Mutating a minibinder against yeast POP8

A phenylalanine, flanked in sequence by an isoleucine and a glycine, marks this site on POP8, a protein subunit of ribonucleases P and MRP. A 92-residue helical minibinder was mutated against it, and each mutant was compared with the parent sequence, the best design so far. All structures and binding effects here came from computation, not from measurement.

Target sequence: MGKKTFREWQYFKLSITSFDQDVDDAHAIDQMTWRQWLNNALKRSYGIFGEGVEYSFLHVDDKLAYIRVNHADKDTFSSSISTYISTDELVGSPLTVSILQESSSLRLLEVTDDDRLWLKKVMEEEEQDCKCI

Starting binder sequence: SKKLKEVFEELDEFMKENGFSKEESKALQQAFELFVRYLKKKGLKNMSPEEIKELFEEMEKSFEKYLKKKGLEDYEKLLNAFKFGFALLIAQ

Computed backbone of the complex, before any changes:
């Protein structure tokens, strides 16, 4: 909307693990697998209304995903994740996701030194989007 | 859009006039916003009449799940209000 083009975000640091430790050790989880897991969790908990939740990957690395969600949808997103376990269709074993950190401030996410480059890029992109309009 | 804003305002007025609680009104408006975003992804104008019928059936099942997760039990009242909102949207 006019002067209210500022978007309020909620940020999530998520980890994903398999129940089978051998599978867990052998597989990195790519972004498509993360997306399938998240979409299934949202749909299982909220059906079509879960499918309306918009989220974006900020970064995916091995067993971690950093995700941005519309702030208004944060509780729908988090409750869907917390109550879902996938079947073995994604990686040959059920997967669970844990919320390691949730914050309304991107700066407060706990990241490694290796993560700071992508984080700086995301912060710059969000500042550029806020200056539009 | 401006038309969508008017739909949300009319839905809000409907709920106030019909004695919906603040909790019910918040949940219904959130559900309607999520549904509108889903429809934008789906492309409603790309759907056959049969696909639209299936959409409504799936919506009703999803709405029941949604209300259960929100701890709201007056399914018929809330669904009727939701359908009113959708009728307003279609009339635009």
């Amino acid at each position: 909307m006019g002067k209210k083009t500022f978007r309020e975000w909620q940020y999530f640091k998520l980890s994903i693990t398999s129940f089978d430790q051998d599978v867990d050790d052998a597989h990195a989880i790519d972004q498509m697998t993360w997306r399938q897991w998240l979409n299934n969790a949202l749909k299982r908990s909220y059906g079509i209304f879960g499918e309306g939740v918009e989220y974006s990957f900020l970064h995916v690395d091995d067993k971690l995903a950093y995700i941005r969600v519309n702030h208004a949808d944060k509780d729908t997103f988090s409750s869907s994740i917390s109550t879902y376990i996938s079947t073995d269709e994604l990686v040959g074993s059920p997967l669970t996701v844990s919320i390691l950190q949730e914050s309304s401030s991107l700066r407060l996410l706990e990241v490694t030194d290796d993560d700071r480059l992508w984080l700086k890029k995301v912060m710059e992109e969000e500042e550029q989007d806020c200056k539009c309009i | 859009s401006k038309k969508l804003k008017e739909v949300f305002e009319e839905l809000d007025e409907f709920m106030k006039e019909n004695g919906f609680s603040k909790e019910e009104s918040k949940a219904l408006q959130q559900a309607f916003e999520l549904f509108v975003r889903y429809l934008k992804k789906k492309g409603l104008k790309n759907m056959s009449p049969e696909e639209i019928k299936e959409l409504f059936e799936e919506m009703e099942k999803s709405f029941e799940k949604y209300l259960k997760k929100k701890g709201l039990e007056d399914y018929e009242k809330l669904l009727n209000a939701f359908k009113f909102g959708f009728a307003l949207l279609i009339a635009q």

That phenylalanine, target F49, began surrounded by binder A31, L34, F35, S62, F63, Y66 and F82. Target Y46 and I48 extended the hydrophobic surface, while target E51, E54 and D73 formed an acidic rim.

The first mutant was R37→Y/Y38→E. In the binder's second helix, R37 had lain against target G52 and E54 and formed a salt bridge with D73, while Y38 had covered target I48 and E51. The predicted effect on binding was strongly unfavorable. No reliable pose emerged, perhaps because the pair removed a positive charge and added a negative one beside the acidic rim.

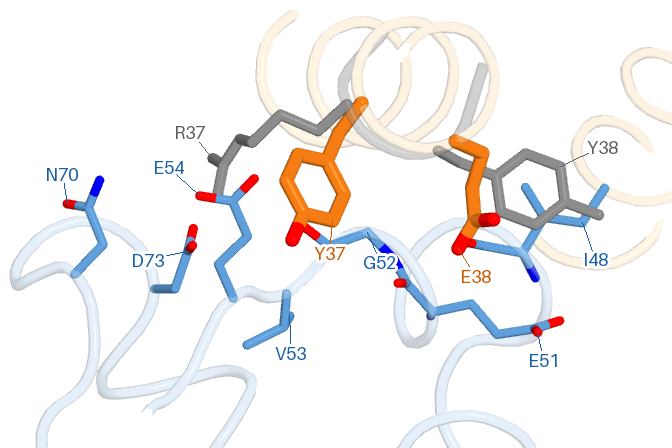
R37→Y/Y38→E laid onto the parent's pose near target I48, E51, E54 and D73, with old side chains gray, new ones orange and target residues blue. Dashes in these pictures mark polar contacts in a single prediction; the discussion ignores those that don't recur across predictions.

Next came L34→V/F35→I/F63→Q/K69→R. L34 had touched target F49, G52 and V53; F35, target I48 and F49; F63, target F49; and K69, target S45 and Y46. In the model, the combination seemed to hurt binding badly. The binder found no dependable placement, possibly because smaller or more polar side chains left F49 poorly enclosed.

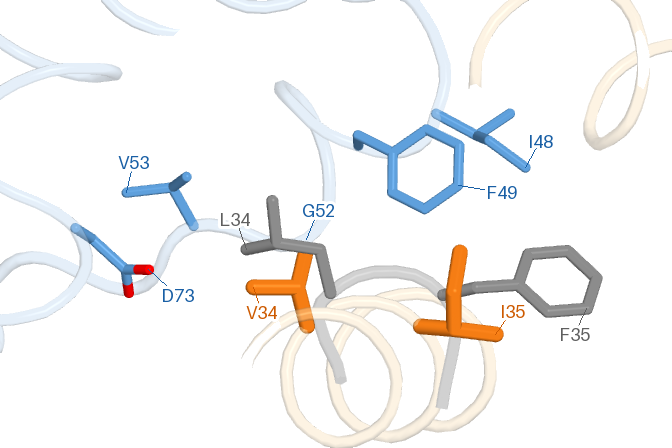
L34→V and F35→I beside target I48, F49, G52 and V53.

L34→Q/K69→A again changed the leucine beside target F49 and the lysine beside target Y46. The computed consequence was weakened binding. Q34 kept target F49 and G52, lost V53 and gained a hydrogen bond to D73, while A69 retained only target Y46. These contacts did not reveal which mutation was responsible.

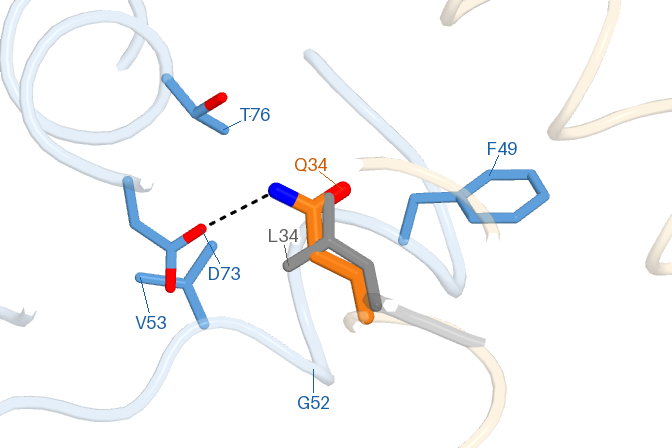
L34→Q among target F49, G52, V53, D73 and T76.

L34→M/S62→A/K65→I paired that leucine with third-helix positions. S62 had nestled against target G47, I48 and F49, hydrogen bonding to the I48 backbone, and K65 had grazed the stretch around target S45. The predicted effect was unfavorable. M34 and A62 each held only target F49, and I65 brushed target S45. The narrower packing and missing backbone bond may have been the cost.

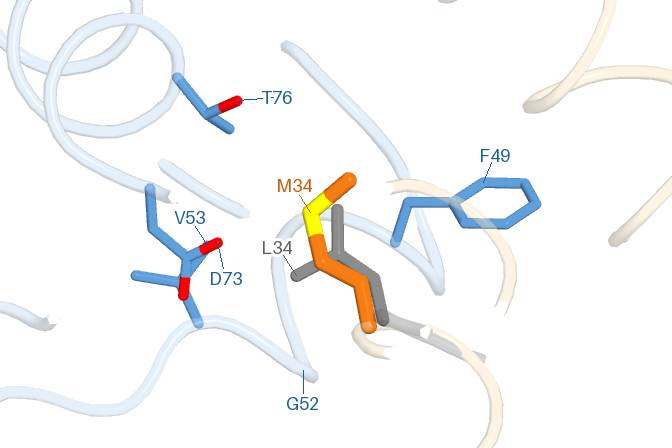
L34→M near target F49, G52 and V53.

K5→E/R37→Y combined a first-helix lysine that had no steady target contact with the arginine bridging to target D73. The pair appeared to hurt modelled binding severely. No trustworthy pose remained. Since K5 lay outside the interface, losing the arginine was the likelier cause.

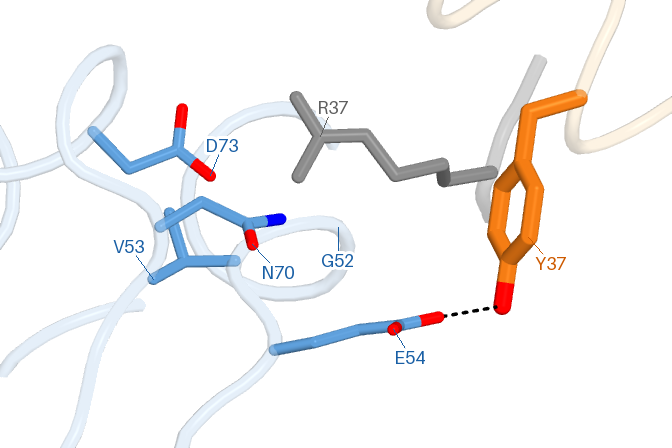
R37→Y beside target G52, E54 and D73.

L34→K/K41→Y replaced the leucine against target F49 and a lysine that had hydrogen bonded to the backbone of target E51. The expected consequence was greatly weakened binding. The complex could not be modelled with confidence. A charge beside F49 may have been costly to bury, and tyrosine may have been unable to reproduce the backbone bond.

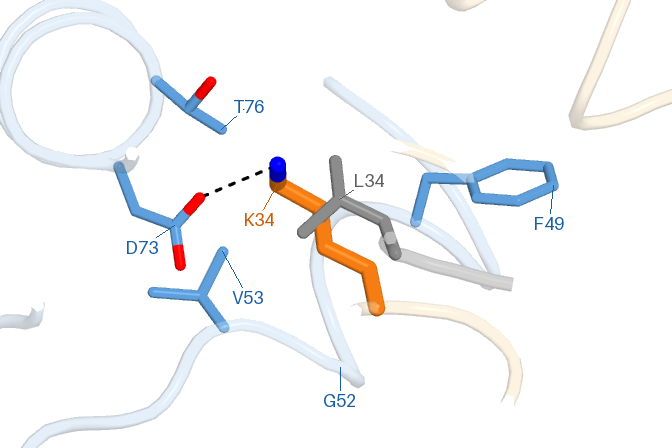
L34→K near target F49, V53 and D73.

L34→Q/F56→E/S62→D changed the same leucine, a phenylalanine without steady target contact, and the serine bonded to target I48. The predicted effect was favorable, and this mutant became the parent sequence. Q34 again hydrogen bonded to target D73, D62 kept the serine's contacts, and E56 stayed off the target. Glutamine plausibly suited a spot between an aromatic ring and an acid, but it had also appeared in a losing mutant, so it could not take the credit alone.

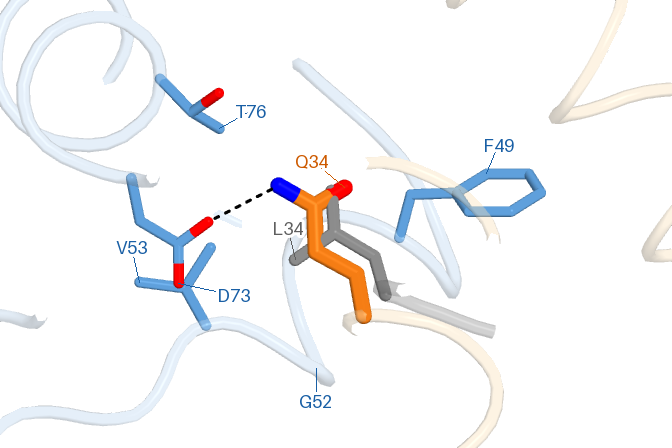
L34→Q with target F49, G52, D73 and T76.

In E33→F/F35→V/K41→V, E33 had made no lasting target contact, F35 had covered target I48 and F49, and K41 had bonded to the target E51 backbone. The computation suggested serious harm to binding. No convincing pose was found. Valine was probably too short to fill the ring's space, and its side chain could not donate the lysine's hydrogen bond.

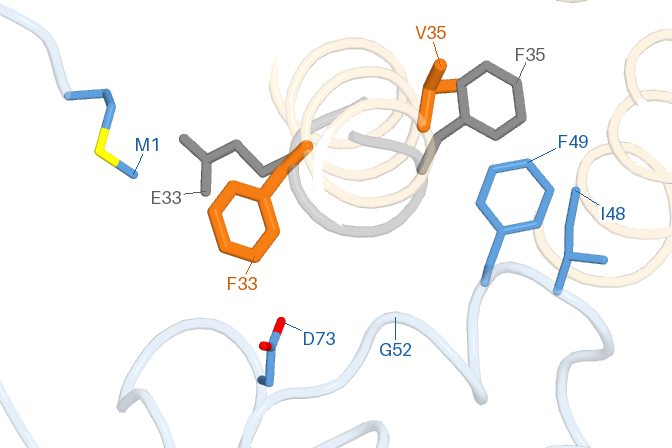
F35→V and E33→F laid onto the parent's pose, with target M1, I48, F49 and D73.

Y38→R/F82→Y altered the tyrosine over target I48 and E51 and a fourth-helix phenylalanine touching target F49. The computed consequence was much weaker binding. Both new residues kept those contacts, and R38 even formed a salt bridge with target E51, though binder M59 lost touch with target I48. The bridge perhaps could not repay the loss of an aromatic ring or the addition of a hydroxyl near F49.

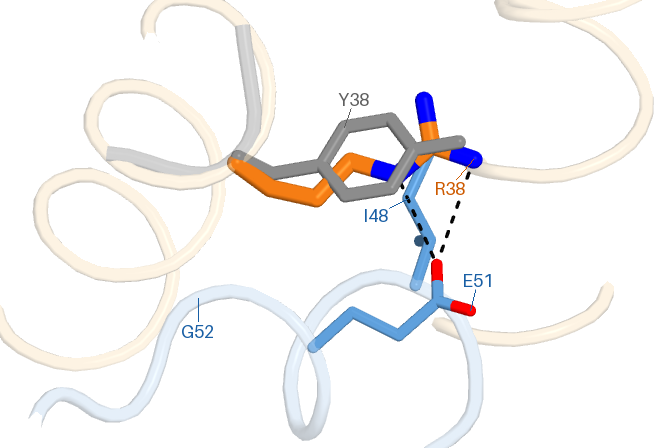
Y38→R beside target I48, E51 and G52.

K65→A/Y66→V shortened a lysine that had skimmed target R44, S45 and Y46 and a tyrosine that had rested on target Y46 and F49. The predicted effect was favorable, and both mutations entered the parent sequence. A65 made no steady contact, V66 kept only target F49, and binder M59 now reached F49 too. Less bulk may have let the third helix settle more comfortably.

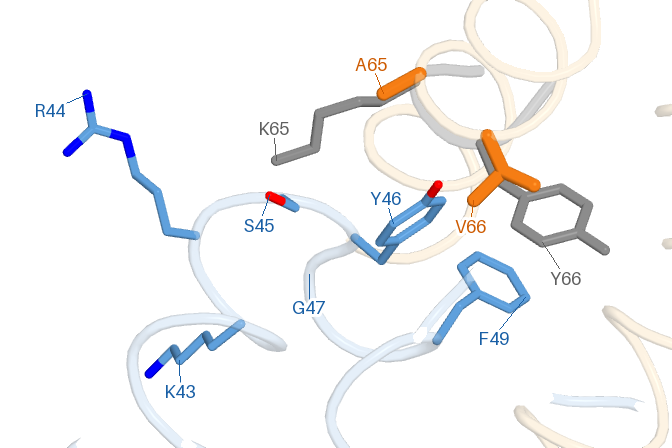
Y66→V and K65→A near target R44, S45, Y46 and F49.

A31→S/L55→F/F63→M/F82→Y changed A31, F63 and F82, all against target F49, along with a leucine that had only brushed target I48. In the model, these mutations seemed to hurt binding greatly. The replacements still touched F49 and F55 packed against I48, while binder M59 withdrew from F49. The contacts explained little, though the new hydroxyls may have been poorly suited to such nonpolar surroundings.

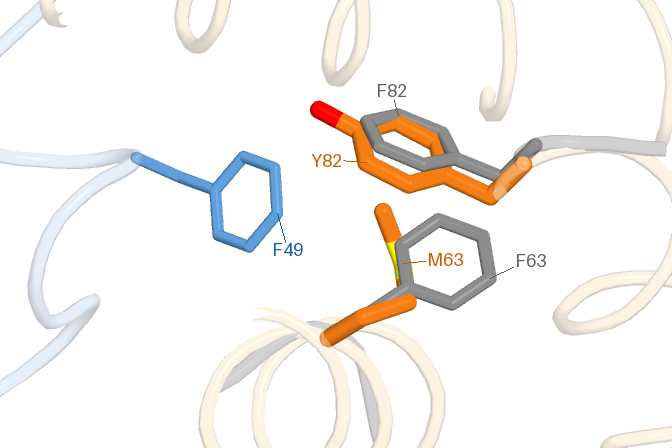
F63→M and F82→Y around target F49.

Y38→M/L55→D replaced the tyrosine on target I48 and E51 and the leucine at the edge of I48. The expected consequence was weakened binding. M38 kept the tyrosine's partners and D55 met target I48, but binder M59 lost I48, Q34 lost target G52, and binder E58 drew close to target E51. Like-charge repulsion and an acid against a hydrophobic residue may both have contributed.

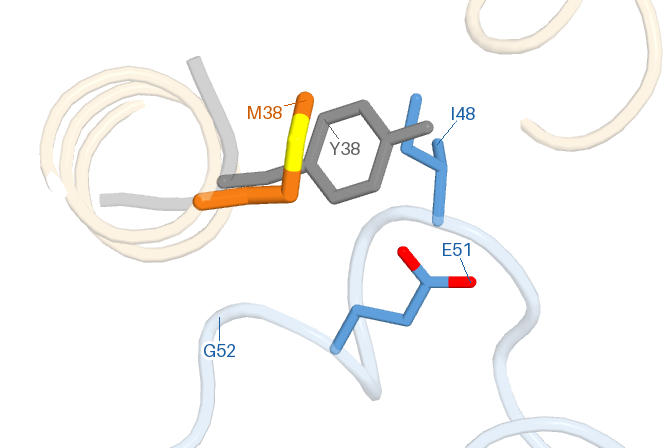
Y38→M next to target I48, E51 and G52.

R37→H/Y38→K/K41→H/D62→I changed the second-helix residues facing the acidic rim, along with the aspartate bonded to target I48. By now R37 also hydrogen bonded to the backbone of target G52. The predicted effect was strongly unfavorable. No credible pose survived. Histidines are shorter and mostly uncharged, and an isoleucine side chain cannot hydrogen bond, so several polar anchors probably failed together.

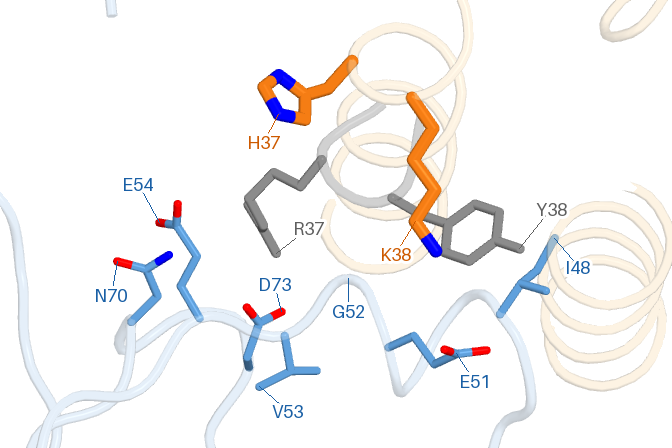
R37→H and Y38→K laid onto the parent's pose near target I48, E51, E54 and D73.

V66→I/K69→I involved the valine on target F49 and the lysine on target S45 and Y46. The pair seemed not to matter for modelled binding, and the parent sequence was kept. I66 added a contact with target Y46, while I69 kept Y46 but lost S45. This edge of the site appeared tolerant.

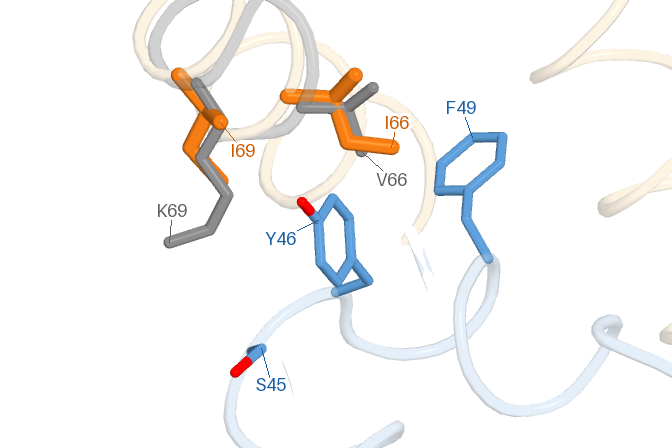
V66→I and K69→I beside target S45, Y46 and F49.

In Q30→I/K41→R/E73→T/F82→L, Q30 and K41 had hydrogen bonded to the backbones of target A72 and E51, respectively. Binder E73 had sat in a loop without steady target contact, and F82 had touched target F49. The computed consequence was strengthened binding, making this the parent sequence. R41 preserved its bond, L82 stayed on F49, and T73 remained off the target. I30 merely grazed target A72 and D73, and binder M59 left F49. The contacts did not explain the gain.

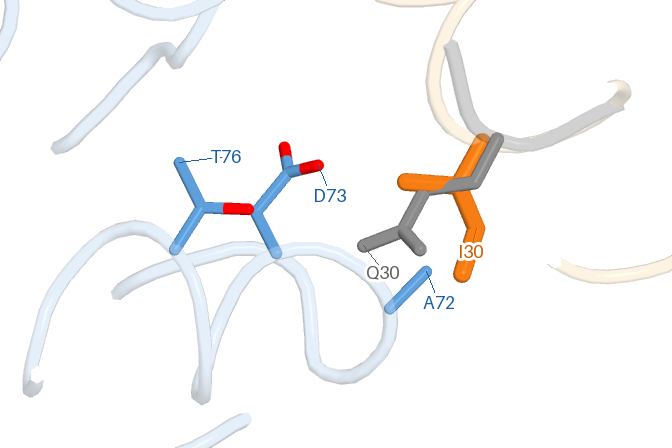
Q30→I near target A72, D73 and T76.

Q34→L/Y38→L/L55→I restored the original leucine where Q34 now packed against target F49, G52 and V53 and hydrogen bonded to D73 and T76. It also changed the tyrosine on target I48 and E51 and the leucine skimming I48. The predicted effect was strongly unfavorable. L34 and L38 kept the packing and I55 met I48, but the glutamine's bonds vanished, as did the bond from R37 to target G52. Binder E58 again approached target E51. Losing these hydrogen bonds probably contributed.

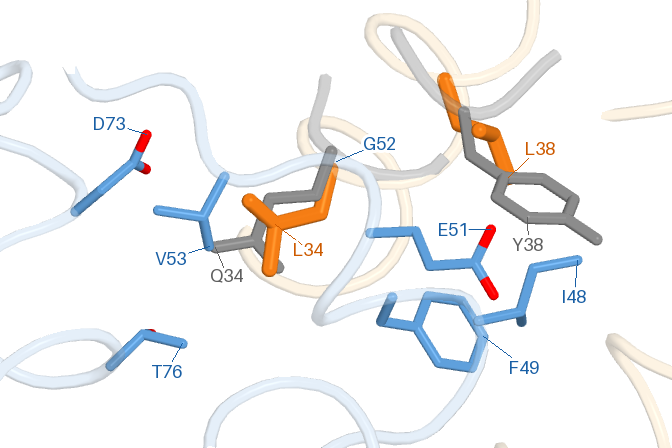
Q34→L and Y38→L with target I48, F49, E51, D73 and T76.

F63→L/K69→G trimmed the phenylalanine against target F49 and the lysine against target S45 and Y46. The mutations appeared to make little difference to computed binding, and the parent sequence stood. L63 still touched F49, while G69 hardly reached Y46. Leucine apparently supplied enough hydrophobic surface, and the lysine seemed dispensable.

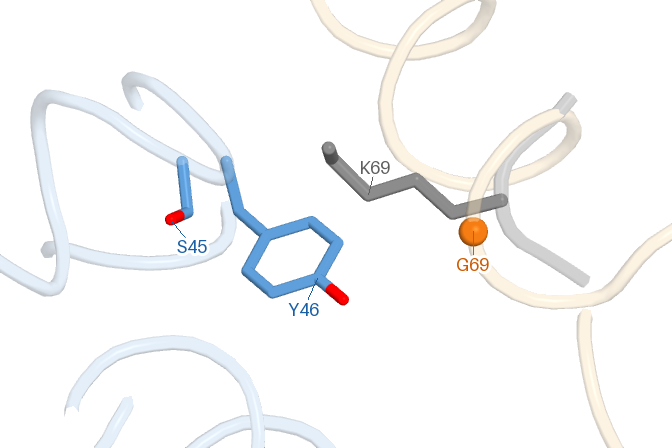
K69→G beside target S45 and Y46.

The best design overall therefore carried Q30→I/L34→Q/K41→R/F56→E/S62→D/K65→A/Y66→V/E73→T/F82→L. It had a confidently modelled interface and was predicted to bind far better than the starting binder.

Final binder sequence: SKKLKEVFEELDEFMKENGFSKEESKALQIAFEQFVRYLKRKGLKNMSPEEIKELEEEMEKDFEAVLKKKGLTDYEKLLNALKFGFALLIAQ

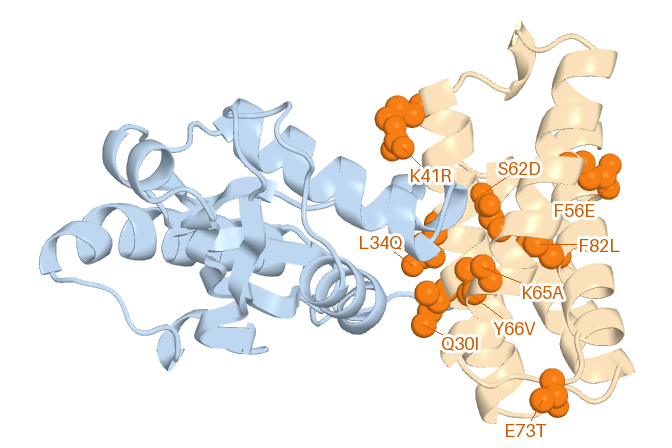
The final complex, with the target pale blue, the binder pale orange and the side chains that differ from the start as orange spheres.

Because mutations always came in groups, lessons about single positions remain inferences. The predictions favored a largely nonpolar enclosure for target F49 and I48, built from binder A31, F35, M59, F63, V66 and L82. Leucine served at 63 and 82, and valine or isoleucine at 66, but every mutant that replaced F35 or Y38 fared worse.

Around that core, the predictions favored well-placed polar groups: binder Q34 reaching target D73 and T76, R37 pairing with target D73, arginine or lysine at 41 for the target E51 backbone, and aspartate or serine at 62 for the target I48 backbone. Binder position 69 was permissive, and a small residue suited 65. They argued against giving up R37, shrinking F35, adding hydroxyls beside target F49, or crowding acids near target E51. Extra contacts were no guarantee either, since every replacement at binder 55 packed more closely against target I48 in a mutant predicted to bind worse.